Researcher: Start with the design as it stands. What is it up against, and how does it sit?

Target, the C-terminal domain of chicken glutathione S-transferase: DLKERALIDMYVEGLADLYELIMMNVVQPADKKEEHLANALDKAANRYFPVFEKVLKDHGHDFLVGNKLSRADVHLLETILAVEESKPDALAKFPLLQSFKARTSNIPNIKKFLQPGSQRKPRL
Starting nanobody: QVQLQESGGGLVQAGGSLRLSCAASEHIFGTVFIGWFRQAPGKEREFVAAIFWRGGNTYYADSVKGRFTISRDNAKRTQYLQMSSLKPEDTAVYYCAALVPRLGLSLGEYEFYWGQGTQVTVSS

Modeller: Numbering runs straight along each chain, not by an antibody scheme. All of this is computed: poses and outcomes come from a structure prediction model's view of the interface, and no experiment backs them.

The nanobody lies mainly across target helices. Its F33, F37, F47 and F52 form a greasy patch with V32 over target M23, M24, V26 and V27. Beside it, CDR2 is polar: R54 hydrogen-bonds to target H75 and forms a salt bridge with target E78, while N57 and Y59 hydrogen-bond to target E20. F29 in CDR1 rests on target P122. CDR3 does little, with only Y110 packing firmly, on target M23.

Researcher: The first step is L99V/Y113V, both in CDR3. L99 only grazes target V26, and Y113 touches nothing steadily. What happens?

Modeller: The modelled interaction gets weaker, so the parent stays. Neither V99 nor V113 makes a steady contact. The pose shifts, and F29 loses P122 while R54 loses its packing on H75 and its salt bridge with E78. Valine is smaller than leucine or tyrosine, which may leave this edge less well held.

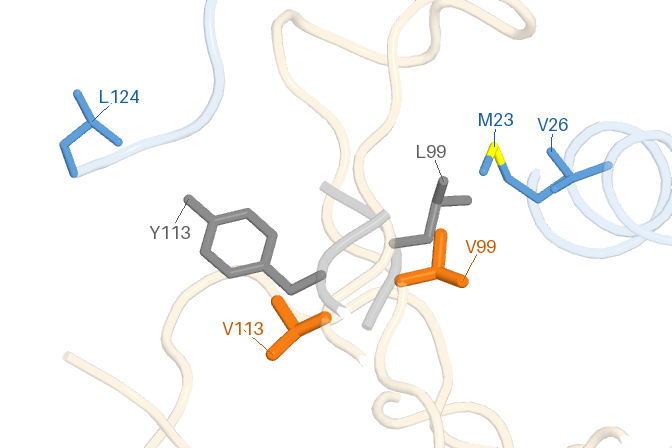
Close-up of L99V/Y113V with target M23, V26 and L124; the old side chains are gray, the new ones orange and the target's residues blue. Only one of the repeated predictions is pictured each time, with dashes for its possible hydrogen bonds; the text counts only contacts that most of the models share.

Researcher: Next, R54Y/Y59R/S106K on the same parent. R54 pairs with target H75 and E78, Y59 hydrogen-bonds to target E20 and packs on E20 and M24, and S106 is idle.

Modeller: Weaker again in the model, and the parent stands. Y54 packs on target V12, A16 and H75, R59 forms a salt bridge with E20, and K106 just reaches E85. CDR3 even gains contacts, L107 on L81 and Y113 on R123. Uncharged tyrosine cannot replace the R54 salt bridge with E78, a likely part of the cost, though three swaps arrive together.

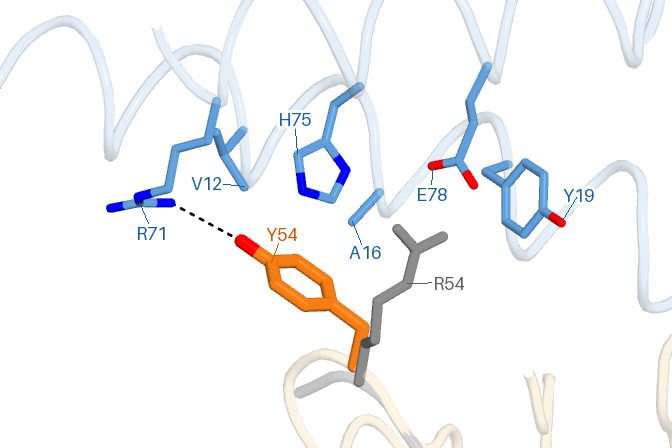
Close-up of R54Y with target V12, A16, Y19, R71, H75 and E78.

Researcher: Then F29Y/E109D/E111Y. F29 packs on target P122; the two glutamates in CDR3 have no steady contact.

Modeller: This step also lowers the modelled strength, and the parent is kept. Y111 finds target Q119 and K121, but Y29 and D109 touch nothing steadily. In the shifted pose R54 pairs with target E13 and D17 and loses its hydrogen bond to H75. F37 loses V27 and F47 loses M24, so lost greasy contact may outweigh what Y111 adds.

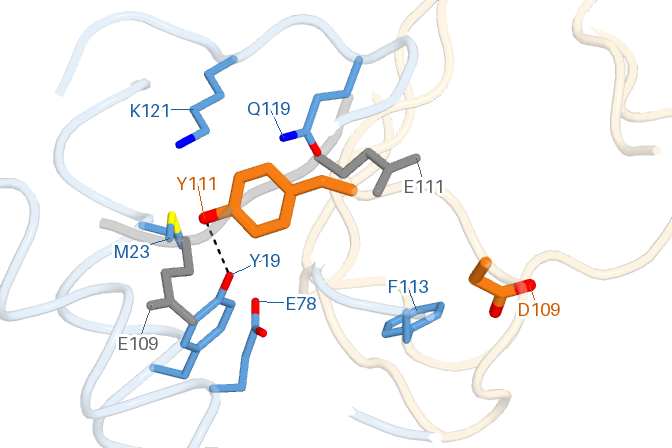
Close-up of E111Y/E109D with target Y19, M23, E78, F113, Q119 and K121, the old binder laid onto the new pose.

Researcher: Now G55R/L105G. G55, in CDR2, has no steady contact, and L105, in CDR3, only brushes target L81.

Modeller: The modelled interaction gets stronger, and this version becomes the parent. R55 forms salt bridges with target E13, D17 and E20, hydrogen-bonds to the backbone of E13, and packs on A16 and D17. G105 merely grazes P116, and N57 loses its packing on E20. A positive side chain among three acids is the likely source of the gain, though L105G comes along with it.

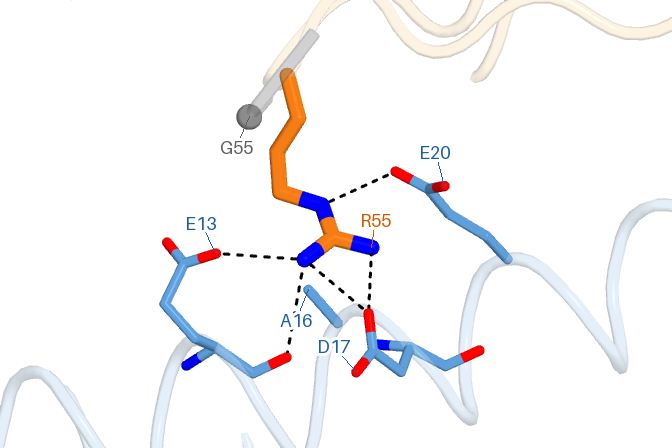
Close-up of G55R with target E13, A16, D17 and E20.

Researcher: On the new parent, F52I/L107W/Y110F. F52 packs on target E20, M23 and M24; L107 on L81 and L114; Y110 packs on M23 and now hydrogen-bonds to Y19.

Modeller: The predicted interaction weakens, so the parent remains. W107 spreads over target E78, L81, F113, L114 and R120, yet I52 no longer packs on M23, and F110 keeps M23 without the hydrogen bond to Y19. F37 and F47 also lose packing. Phenylalanine lacks tyrosine's hydroxyl, which explains the missing hydrogen bond, but not necessarily the whole drop.

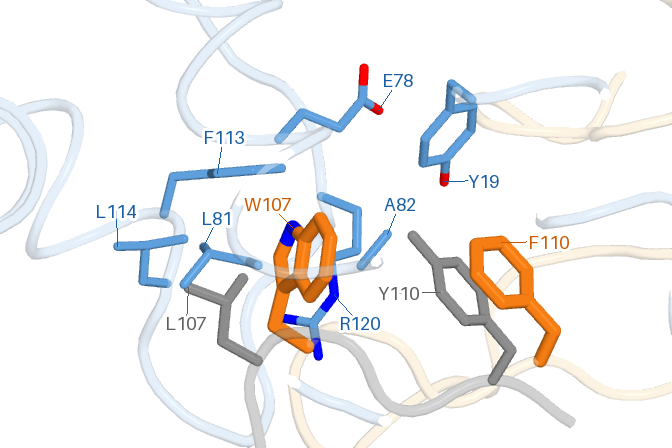
Close-up of L107W/Y110F with target Y19, E78, L81, A82, F113, L114 and R120.

Researcher: What about L103Y/G104S/L107G? L103 packs on target G117, G104 grazes P116 and G117, and L107 packs on L81 and L114.

Modeller: The modelled strength is about level, so the parent is not replaced. Y103 packs on target L114 and R120, hydrogen-bonds to R120, and pairs backbone to backbone with G117. S104 only brushes P116, and G107 barely meets E85. The larger, aromatic Y103 may be making up for the side chain lost at 107.

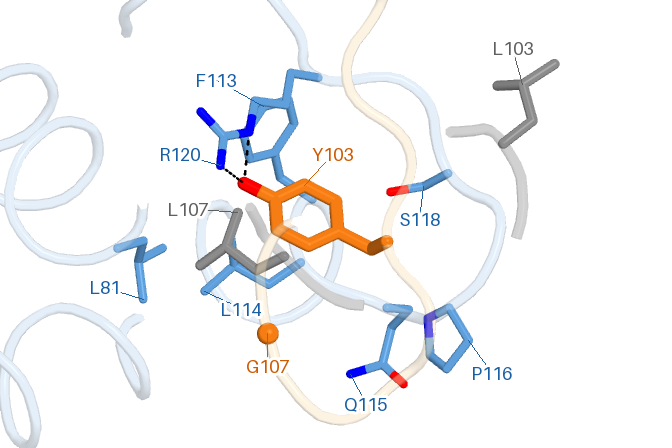
Close-up of L103Y/L107G with target L81, F113, L114, Q115, P116, S118 and R120, the old binder laid onto the new pose.

Researcher: L103Y returns, this time as F29P/L103Y. In the parent, F29 packs on target F113, Q119 and P122, and L103 on G117.

Modeller: Again there is little change in predicted strength, and the parent stays. P29 packs on target P116, and its backbone hydrogen-bonds to the backbone of G117. Y103 packs on R120, K121 and P122. New contacts seem to offset the lost aromatic ring at 29, but the pair can't be separated.

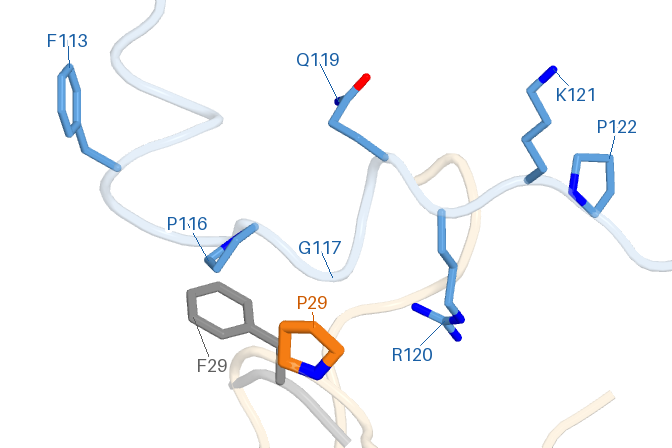
Close-up of F29P with target F113, P116, G117, Q119, R120, K121 and P122.

Researcher: And L103Y/G104S/G108V, with L107 left alone? L103 and G104 start as before, and G108 just touches target E85.

Modeller: Here the modelled interaction gets stronger, and all three swaps carry forward in a new parent. Y103 packs on target L81, F113, L114 and Q119; V108 packs on L81 and E85; S104 only grazes L114. Y110 gains packing on A82 and E85 while losing its hydrogen bond to Y19, and L99 now packs on V26. Valine gives position 108 a greasy side chain that glycine lacks, a plausible contributor alongside Y103.

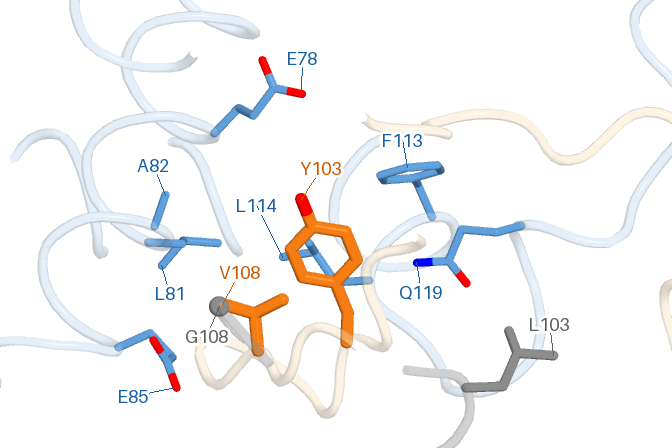
Close-up of L103Y/G108V with target E78, L81, A82, E85, F113, L114 and Q119, the old binder laid onto the new pose.

Researcher: With that parent, F29P/E109S. F29 now packs on target F113, and E109 is free of steady contact.

Modeller: The modelled interaction gets much weaker, and the parent holds. The binder lands in a different pose, where P29 has no steady contact and S109 packs on F113. Proline lacks phenylalanine's aromatic ring, which may matter here, but F29P sat in a level result earlier, so it can't be blamed alone.

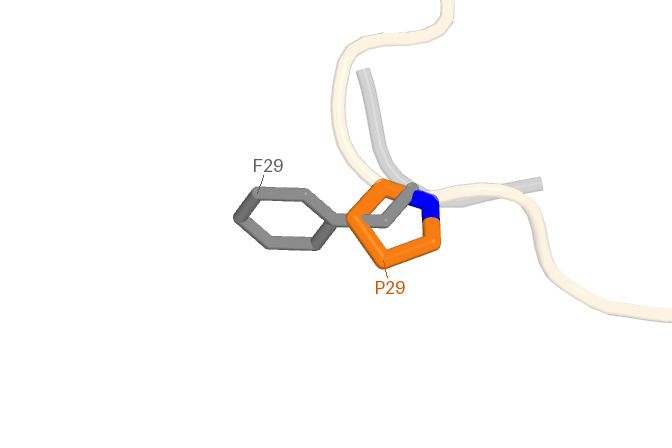
Close-up of F29P, the old binder laid onto the new pose, with no target residue close enough to be drawn.

Researcher: V32I/R55H next. V32 packs on target Y19 and M23, and R55 holds its salt bridges with E13, D17 and E20 while packing on A16.

Modeller: Much weaker in the model, with the binder placed differently; the parent is unchanged. I32 packs on target E20, and H55 only grazes D17 and E20. Histidine is a weaker, less reliable positive charge than arginine, so losing the salt bridges probably hurts.

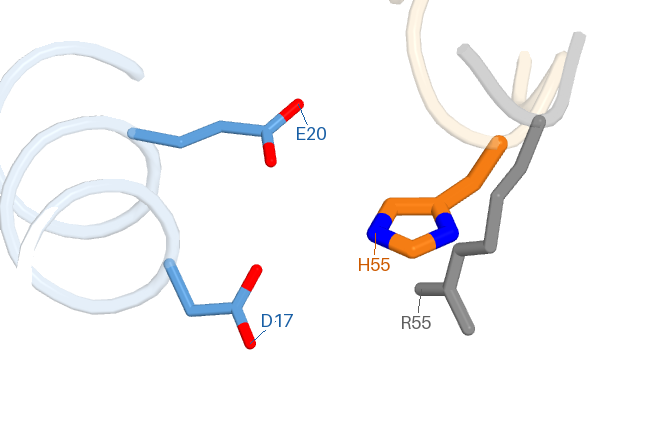
Close-up of R55H with target D17 and E20, the old binder laid onto the new pose.

Researcher: G30N/T58I/S106G looks peripheral. G30 and T58 have no steady contact, and S106 only brushes target L81, K101 and S105.

Modeller: Even so, the predicted interaction falls sharply and the pose is a different one, so the parent stays. N30 and I58 still touch nothing steadily, and G106 barely reaches target V74 and I110. The contacts don't show which swap is responsible.

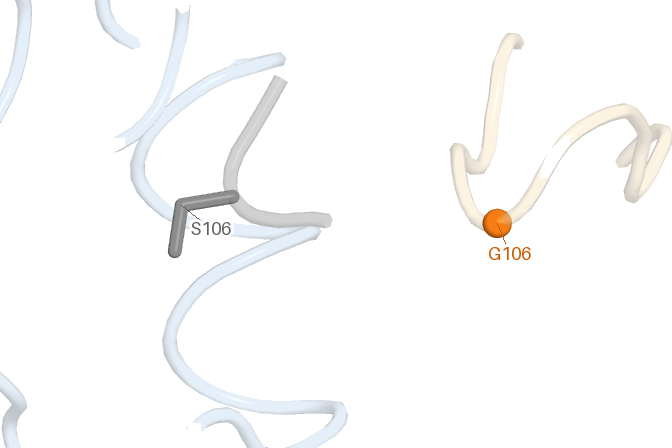
Close-up of S106G, the old binder laid onto the new pose, with no target residue close enough to be drawn.

Researcher: Then P101S/Y110W. P101 grazes target Q119; Y110 packs on M23, A82 and E85.

Modeller: The modelled interaction gets weaker, and the parent is retained. W110 keeps all three contacts and adds a hydrogen bond to target Y19, while S101 barely touches Y19 and P116. Around them, L99 loses V26, Y103 loses L81 and V108 loses E85. Tryptophan's extra bulk may be disturbing its neighbours.

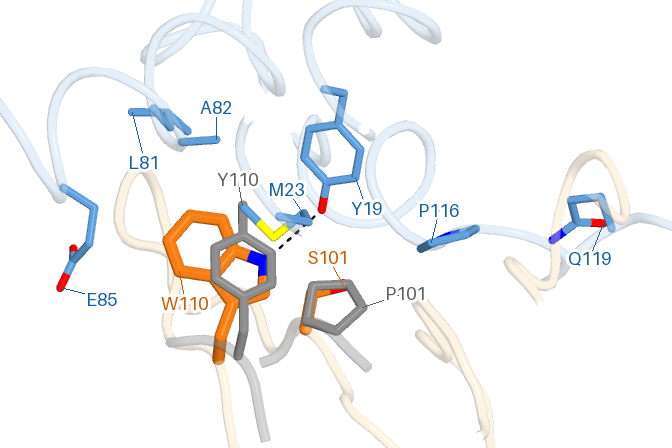
Close-up of Y110W/P101S with target Y19, M23, L81, A82, E85, P116 and Q119.

Researcher: F29R/N57Y/F112M now. F29 packs on target F113, N57 hydrogen-bonds to E20, and F112 packs on V26.

Modeller: A large loss of modelled strength, again with a different pose; the parent stands. R29 and M112 have no steady contact, and Y57 packs on target M24 without the hydrogen bond to E20. Trading a greasy ring for a charge at 29 is a poor match for F113, though any of the three could contribute.

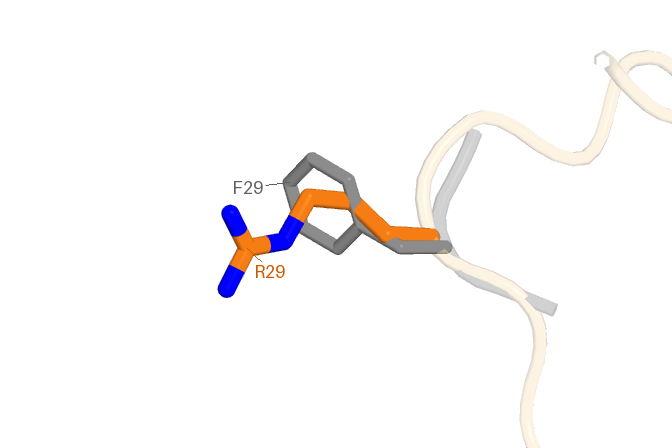
Close-up of F29R, the old binder laid onto the new pose, with no target residue close enough to be drawn.

Researcher: R55Q/V108L/F112P? R55 pairs with target E13, D17 and E20, V108 packs on L81 and E85, and F112 on V26.

Modeller: Much weaker, and the parent remains. The model can't settle on a trustworthy placement, so no new contacts can be read for Q55, L108 or P112. Glutamine has no charge to pair with the acids, a likely part of the problem.

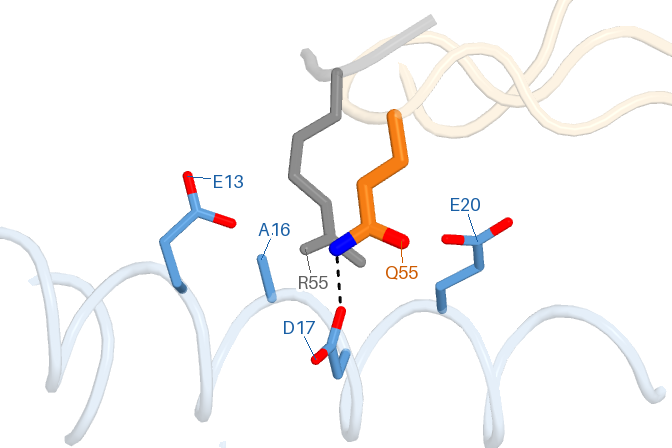
Close-up of R55Q with target E13, A16, D17 and E20.

Researcher: S106A/Y110F/F112S takes in two packing residues: Y110 on target M23, A82 and E85, and F112 on V26. S106 only grazes L81, K101 and S105.

Modeller: The modelled interaction gets much weaker, leaving the parent in place. F110 keeps only M23, while A106 and S112 have no steady contact. R54 loses its hydrogen bond to H75, and V108 its packing on E85. Small, polar serine is a poor substitute for phenylalanine beside V26, which probably adds to the loss.

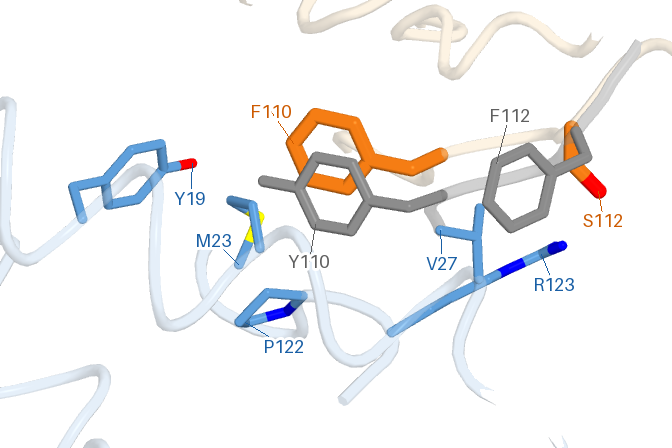
Close-up of Y110F/F112S with target Y19, M23, V27, P122 and R123, the old binder laid onto the new pose.

Researcher: Position 110 also gets a charge, in I28V/Y110R. I28 has no steady contact; Y110 packs as before.

Modeller: The modelled strength drops a long way, and the parent is kept. R110 packs on target M23 and forms a salt bridge with E85, but A82 is lost. V28 stays idle. Elsewhere R54 loses its hydrogen bond to H75, L99 loses V26 and Y103 loses L81. One new salt bridge apparently doesn't repay the lost aromatic packing.

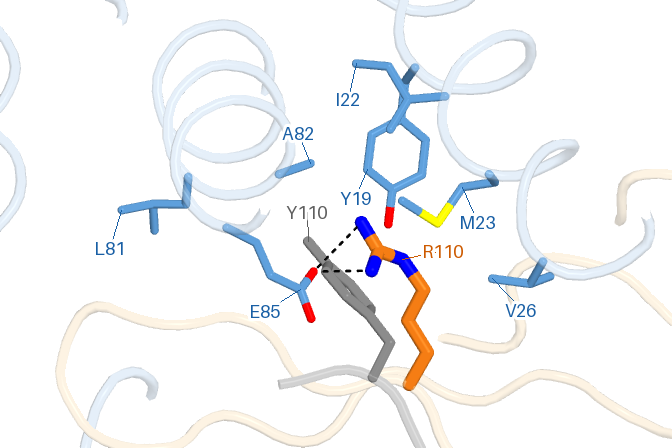
Close-up of Y110R with target Y19, I22, M23, V26, L81, A82 and E85.

Researcher: And I28S/Y110R, with the same arginine but serine at the idle position 28?

Modeller: Much weaker once more, so the parent is unchanged. S28 touches nothing steadily. R110 packs on target M23 and V26 and pairs with E85, while R54 loses both its hydrogen bond to H75 and its salt bridge with E78, and V108 loses E85. With arginine common to both steps, it is the likelier culprit, though neither tests it alone.

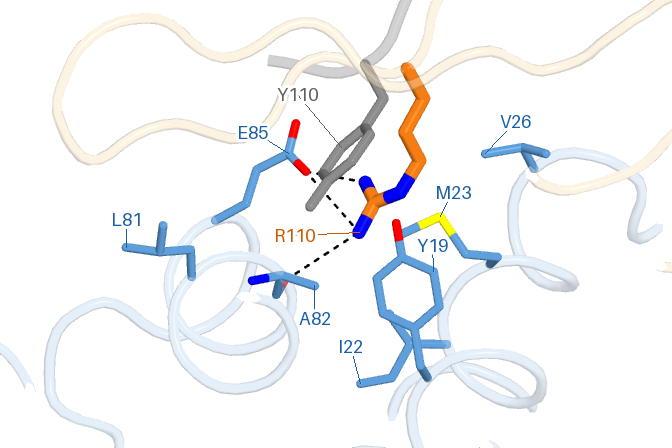
Close-up of Y110R from the I28S/Y110R step, with target Y19, I22, M23, V26, L81, A82 and E85.

Researcher: Which design comes out on top, then?

Modeller: The parent carrying G55R, L103Y, G104S, L105G and G108V. Its modelled interaction is far stronger than the starting design's, and its predicted interface is confident.

Best design: QVQLQESGGGLVQAGGSLRLSCAASEHIFGTVFIGWFRQAPGKEREFVAAIFWRRGNTYYADSVKGRFTISRDNAKRTQYLQMSSLKPEDTAVYYCAALVPRYSGSLVEYEFYWGQGTQVTVSS

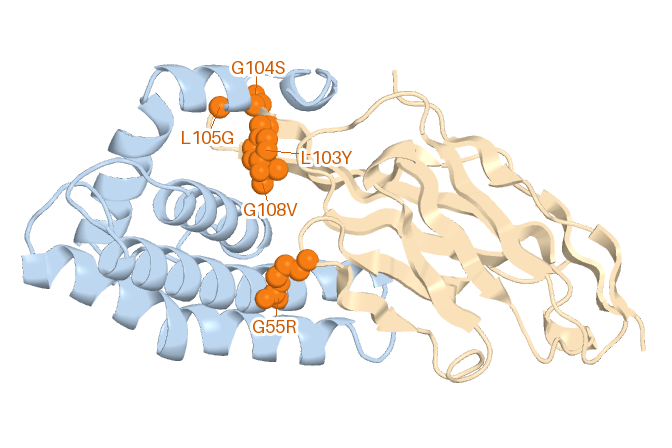
The whole final complex, target pale blue and binder pale orange, with the side chains that differ from the start shown as orange spheres.

Researcher: What does this target want from a binder?

Modeller: The predictions favor positive charge facing its acids. Arginine at 55 suits target E13, D17 and E20, and the steps with histidine or glutamine there fare much worse, though never as single swaps. R54 is worth keeping for H75 and E78, and N57 for its hydrogen bond to E20.

They also favor a greasy core: V32, F33, F37, F47 and F52 over target M23, M24 and V27 and their surroundings, with L99 and F112 at V26. Methionine, proline and serine at 112 all appear in much weaker designs, always in company.

In CDR3, tyrosine at 103 and valine at 108 together suit the patch around L81, F113 and L114. Y103 without V108 only holds level in the two steps that try it, each with other changes. At 110, tyrosine is the safest choice: phenylalanine, tryptophan and arginine all come with losses, and arginine's salt bridge with E85 doesn't rescue it. F29 is best left as it is, since tyrosine and arginine accompany losses and proline gives mixed results.

What to avoid is giving up charge at 55, putting charge at 110, or assuming that a residue without firm contacts is free to change. G30N/T58I/S106G argues against that, even if it can't say which swap matters.